Q: The target is a DUF1993 domain-containing protein from saccharomyceta, and the binder is a 77-residue minibinder.

Target sequence: MSTPLYDYSVPTFIKGLKALSNILQKAADFAQEKGIAVDEVVGWKLAEDMLPVSFQVQTASNVAKNSLPRIAGYEENPIEDNEKTVAELQARIAKTIEMLEKAEASQFAGKEKNEVKIQAGPKLLEFEAQSYLTNFALPNFYFHLTTAYAIFRSKGVQLGKFDYLVPFIQ

Starting binder: NSDEEALLELALLFYRYRNSDDEDDRKKYAKKMKKIFKEKFGIDKSPVYAVELAGEVVSFYLEFNPKHKEIAKKAAQ

In silico complex, binder last:
């Protein structure tokens, strides 16, 4: 038996990570078609003062995988943020999905009021696990997933909204 | 003021970490970020986690900040 805390976290993050992998692959294919070195896509950004695709992927991955220790009490399992290639970023996404797939719905039961603290620079943000998920983790995850999409779209990658949505609606 | 100086130093280290191709240099920068988080903000987490936190600092506070653009330039060499 699963709970909303599990249902809106683990399977939701998996679907979003599949969307991220899909749009990253389309960006790589586009670069190859245009004669652009494929691994340049990981450095693309929307604006000079924004962080690149590699950061967007790494952060979406971190938000997704950190839901396991933060919400459900799993042991922390950090992944170094050192990817320089599309292949490395795809491997990171696949590893993150694998970690989430090992999570059990029963481990989330009764955890809705677990304390979660996030250090946002000088400010300490405090949540319960349910509010952490709905008010911080999901918005943050979608922010970085959508930013990656927007970067690729701004570079001319032929993406539509359906490319983003397919893993969620299947 | 002292918090702002720490945040700007974290940003510099974060950009140098990301711009480095040398694993030993990245480990050094991550350890420095860990030390700042522990000493200034009371967060005693691994160097890998400190890099994650520094990235959030840049994303939350320092994008669109003119001081941030100068720090990114310094880190890029």
């Amino acid at each position: 038996m699963s709970t909303p805390l599990y249902d809106y976290s683990v399977p939701t993050f998996i679907k979003g990570l599949k969307a991220l992998s899909n749009i990253l692959q389309k960006a790589a294919d586009f670069a190859q078609e245009k004669g652009i070195a494929v691994d340049e896509v990981v450095g693309w950004k929307l604006a000079e003062d924004m962080l690149p695709v590699s950061f967007q992927v790494q952060t979406a991955s971190n938000v997704a995988k950190n839901s396991l220790p933060r919400i459900a009490g799993y042991e922390e399992n950090p992944i170094e943020d050192n990817e320089k290639t599309v292949a490395e970023l795809q491997a990171r996404i696949a590893k993150t999905i694998e970690m989430l797939e090992k999570a059990e719905a029963s481990q989330f039961a009764g955890k809705e009021k677990n304390e979660v603290k996030i250090q946002a620079g000088p400010k300490l943000l405090e949540f319960e696990a349910q509010s952490y998920l709905t008010n911080f983790a999901l918005p943050n995850f979608y922010f970085h997933l959508t930013t990656a999409y927007a970067i690729f779209r701004s570079k001319g990658v032929q993406l539509g909204k359906f490319d983003y949505l397919v893993p969620f609606i299947q | 003021n002292s918090d702002e100086e720490a945040l700007l130093e974290l940003a510099l280290l974060f950009y140098r970490y990301r711009n480095s191709d040398d694993e030993d240099d990245r480990k050094k920068y991550a350890k420095k970020m860990k030390k700042i988080f522990k000493e200034k903000f009371g967060i005693d987490k691994s160097p890998v986690y400190a890099v994650e936190l520094a990235g959030e600092v840049v994303s939350f506070y320092l994008e669109f900040n003119p001081k941030h653009k100068e720090i990114a330039k310094k880190a890029a060499q």

How does the starting design sit?

A: All structures and binding effects here are computed, not measured. The binder's third helix lies along the target, with E52 meeting target N62, K65 and N66, and F60 against target A120 and F136. From the first helix, F14 and R18 reach target F55, while D3 and L7 rest on target P122. Binder loops also reach target D49 to L51 and Q119. Each candidate is compared with the parent, the best design so far.

Q: Does the candidate with D21E and V48R hold the target more tightly?

A: Seemingly not; its predicted grip loosens. In the third helix, R48 keeps valine's packing on target P78 and E80 and adds a salt bridge to E80, as does binder R26. However, lengthening loop residue D21 loses its salt bridge to target K84. The two replacements' effects cannot be separated here.

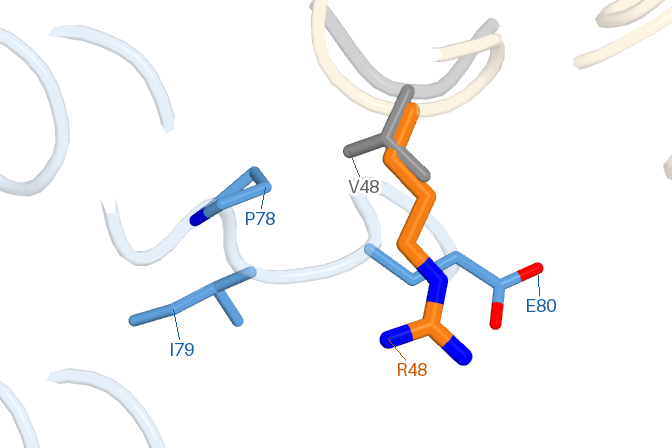
V48R beside target P78, I79 and E80, with the old side chain gray, the new one orange and target residues blue. Dashes in these pictures mark polar contacts in a single prediction; the text counts only contacts that most of the models share.

Q: Would D21E with E52H be worth keeping?

A: Not especially; predicted binding barely changes. H52 packs on and hydrogen-bonds to target N62, giving up glutamate's links to K65 and N66. The bridge to target K84 disappears again, which hints that its loss alone does not explain the previous decline.

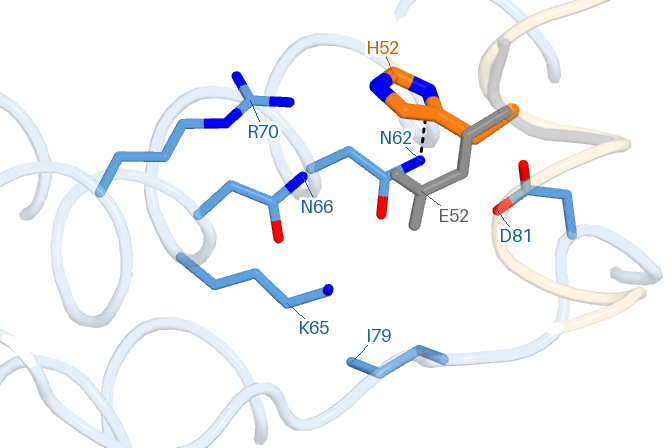
E52H among target N62, K65, N66 and R70.

Q: Does the candidate with G55S and E63Q lose affinity?

A: Yes, predicted affinity falls sharply. Binder G55, in the third helix, only grazes target L51 and F55, whereas serine presses on F55. In the following loop, Q63 trades glutamate's packing on target M50 and hydrogen bond to the L51 backbone for a bond to the D49 backbone. Binder D21 and V58 also lose their partners. Either replacement could be responsible.

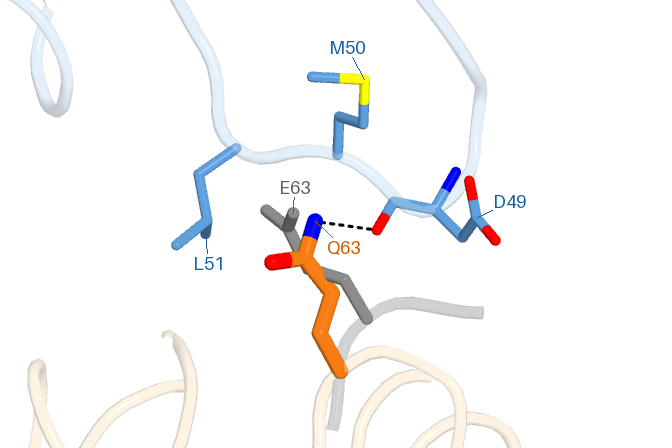
E63Q near target D49, M50 and L51.

Q: Is E52R alone harmful or helpful to the complex?

A: Harmful, the predictions say. Arginine still packs on target N62, but puts a positive charge beside K65, where glutamate forms a salt bridge. Some contacts appear elsewhere, while the bridges to target K84 and E76 vanish. Since the candidate with mostly neutral histidine holds level, repulsion is a likelier cause than the missing K65 bridge.

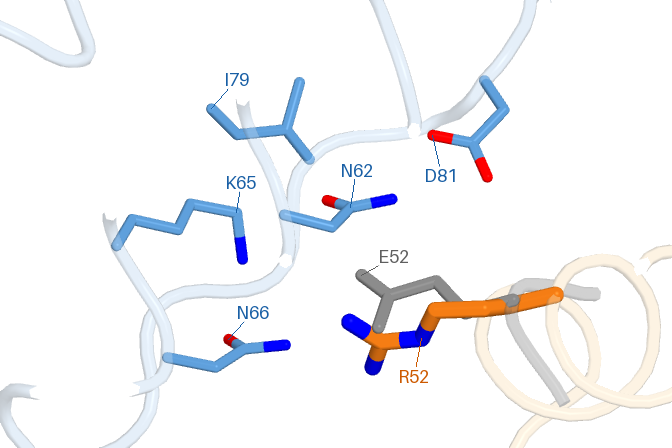
E52R near target N62, K65, N66 and D81.

Q: Comment on whether D3N with E56K favors or disfavors binding.

A: The pair strongly disfavors predicted binding. In the parent, D3 rests on target P122, and E56, in the third helix, lightly brushes target T59 and N140. The candidate removes both negative charges and adds a positive one, but it has no reliable modelled placement, so contacts cannot explain the result.

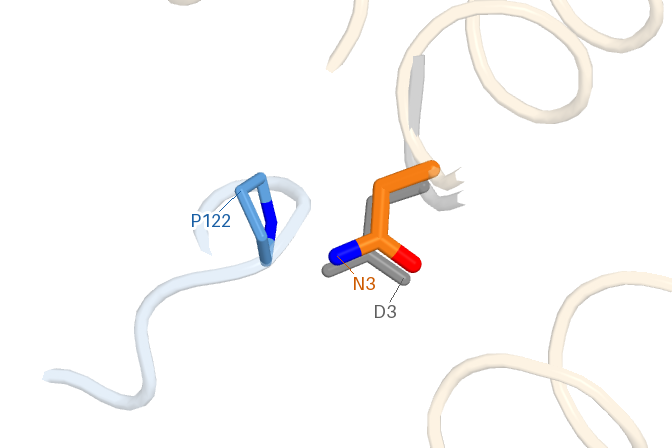
D3N near target P122, with the candidate laid onto the parent's pose.

Q: Should Y49W with E52R go into affinity maturation?

A: No; the pair is predicted to undermine binding. Tryptophan, in the third helix, loses tyrosine's hydrogen bond to target R70 and makes only glancing contact. R52 bonds to target N62, D81 and the I79 backbone, but sits near positive K65 and R92. E52R fares worse alone too, so tryptophan's share is unclear.

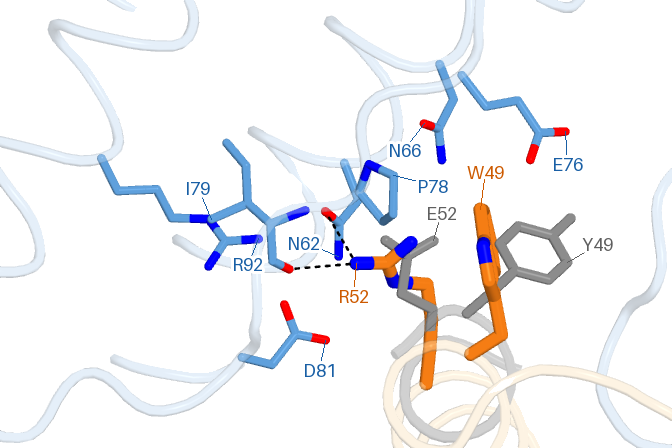
Y49W and E52R near target N62, N66, E76, D81 and R92.

Q: Does the I43G candidate hold on more tightly?

A: Seemingly not; its modelled grip weakens. Loop residue I43 packs on target Q119, and glycine has no side chain to do so. Binder V58 and F60 also lose contact with target L51 and A120, respectively. The loop probably needs some bulk here.

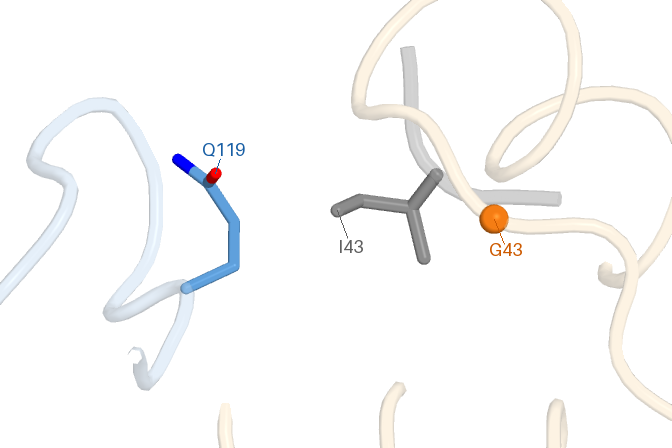
I43G beside target Q119.

Q: Would G55K be worth adopting?

A: No, predicted binding declines steeply. Where glycine scarcely touches, lysine packs on target F55, T59 and D81, bonds to the Q58 backbone and forms a salt bridge with D81, though close to positive R92. Contacts shift elsewhere, with binder F41, I43 and V58 coming off target P122, Q119 and L51. Taken with the serine candidate, this suggests that a side chain here disturbs the helix's seating.

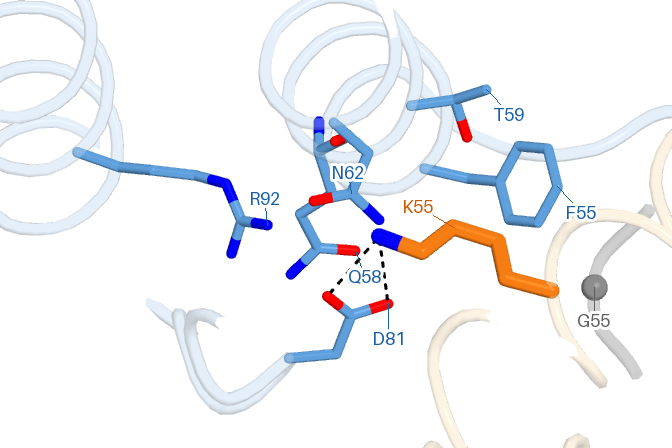
G55K among target F55, Q58, T59, D81 and R92.

Q: Does the candidate with I43V and H68F lose affinity?

A: No, it gains predicted affinity and becomes the parent. Valine preserves the packing on target Q119 with a smaller branched side chain. In the fourth helix, H68 skims target D49, while F68 has no lasting contact. Binder L53, V57 and E63 gain packing as V58 and Y61 lose some. A subtle reseating may help, but neither replacement can be credited alone.

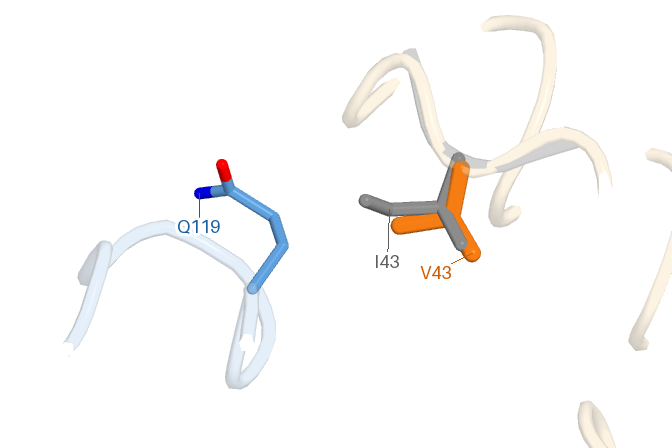
I43V beside target Q119.

Q: Is F64G harmful or helpful?

A: Helpful, by prediction, and it is carried forward. In this parent, loop residue F64 hardly reaches target D49, whereas G64 hydrogen-bonds to it through the backbone. Binder V58 and Y61 regain packing on target L51 and A120, although the new L53 and V57 contacts and the E52 bridge to target K65 go. Glycine's flexibility may let the loop settle closer.

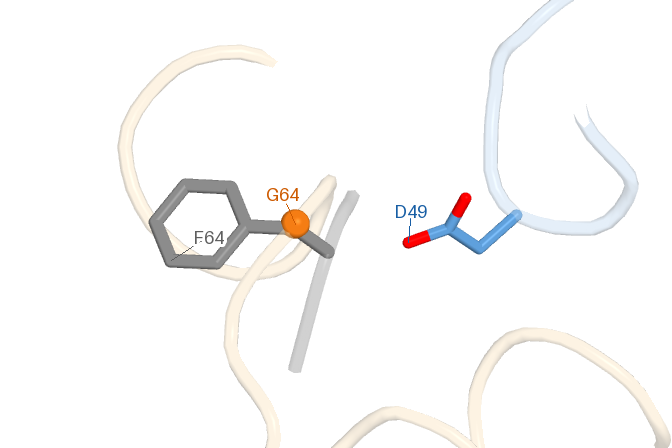
F64G beside target D49.

Q: How does S2E bear on binding?

A: It neither favors nor disfavors predicted binding, so the parent stays. Neither residue makes steady target contact from the binder's N-terminus, and the added charge presumably faces solvent.

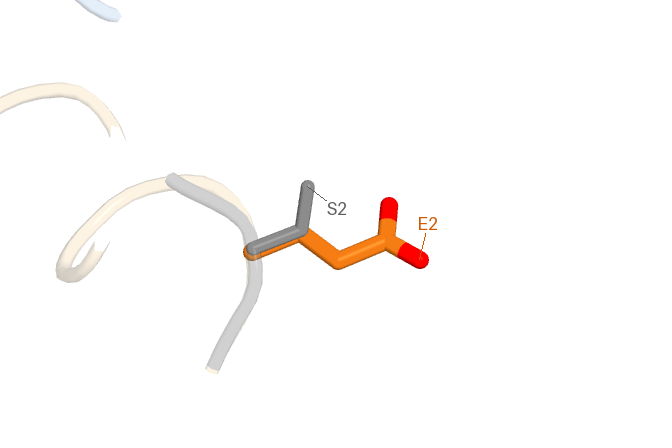
S2E, with no target residue close enough to draw.

Q: Should R26E go into affinity maturation?

A: It is optional; predicted binding seems unaffected, and it is not carried forward. R26, in the second helix, just brushes target E80 and N82, while glutamate forms a salt bridge with target K84. Such an exposed pairing may gain little over contact with water.

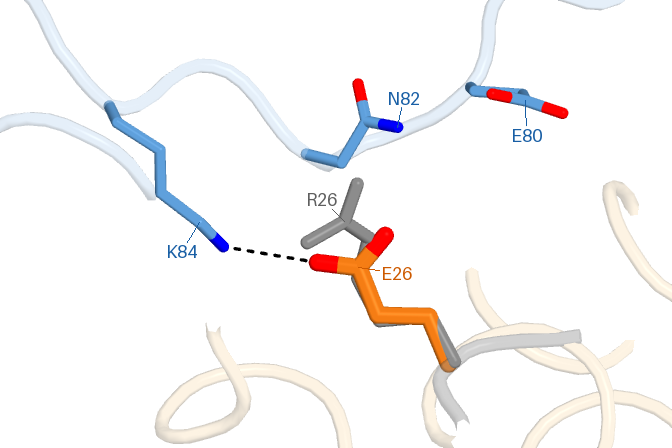
R26E near target E80, N82 and K84.

Q: Does the L8D candidate grip more tightly?

A: Seemingly not; its predicted grip stays similar, and the parent remains. Neither side chain at this first-helix position steadily engages the target. Binder F68 gains packing on target D49 while Y61 loses it on target A120 and P122, with no evident net effect.

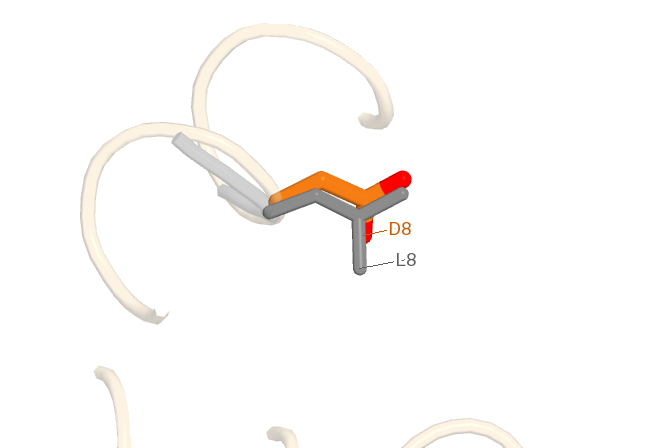
L8D, with no target residue close enough to draw.

Q: Would F60L be worth keeping?

A: No, predicted binding drops greatly. The parent's F60 packs on target A120 and F136, and with leucine the binder has no dependable modelled position. Leucine is also hydrophobic, so the ring's size and flat shape probably matter, though there are no new contacts to confirm this.

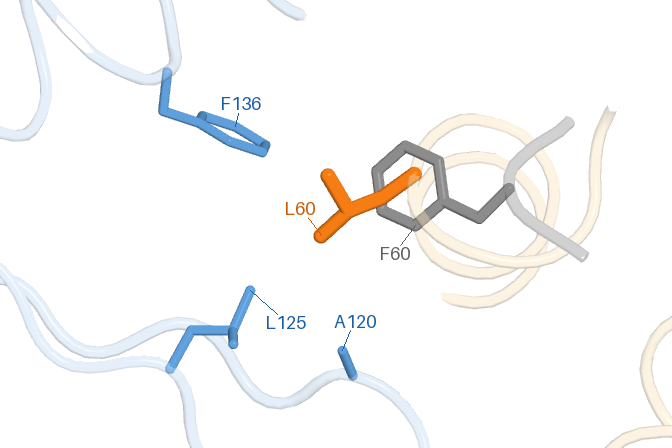
F60L near target A120, L125 and F136.

Q: Does the Y15F candidate lose affinity?

A: No, predicted affinity rises, and the replacement is kept. Both rings, on the first helix, only graze target L51. The gains lie elsewhere: binder G64 adds a backbone-to-backbone hydrogen bond with target D49, and F68 packs on target D49 and M50. Removing the hydroxyl may let this region fit more closely, but the local contact does not explain it.

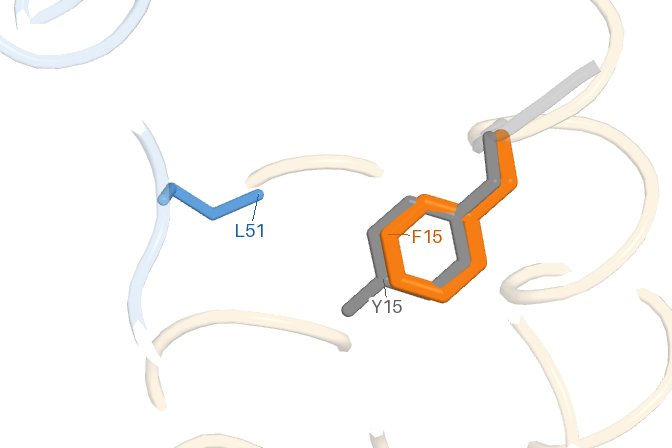
Y15F beside target L51.

Q: Which design is best overall?

A: That candidate, which carries Y15F, I43V, F64G and H68F. It has a confidently modelled interface and is predicted to bind far better than the start.

Final binder: NSDEEALLELALLFFRYRNSDDEDDRKKYAKKMKKIFKEKFGVDKSPVYAVELAGEVVSFYLEGNPKFKEIAKKAAQ

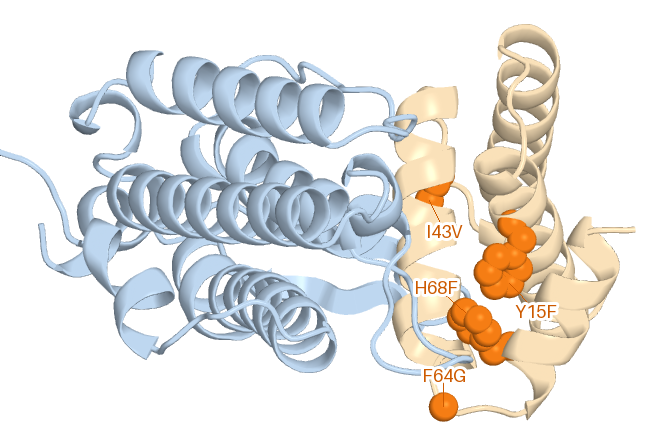
The whole final complex, with the target pale blue, the binder pale orange and side chains that differ from the start as orange spheres.

Q: What does this target want from a binder?

A: The predictions favor an aromatic ring at binder position 60 against target A120 and F136, glycine at 55, and a branched hydrophobic residue at 43 against target Q119. They also favor glycine at 64, whose backbone meets target D49, and phenylalanine at 15. In the final design, F68 covers target D49 to L51, though its own contribution is not isolated. Binder F14 and R18 on target F55, and F41 and Y61 around target P122, also carry the modelled interface but are untested.

Position 52 suits glutamate and appears to tolerate histidine. The predictions argue against arginine there, lysine and possibly any side chain at 55, glycine at 43, leucine at 60, and D3N combined with E56K. Added acidic residues at 2, 8 or 26 make little predicted difference, and preserving the fit seems to matter more than adding salt bridges.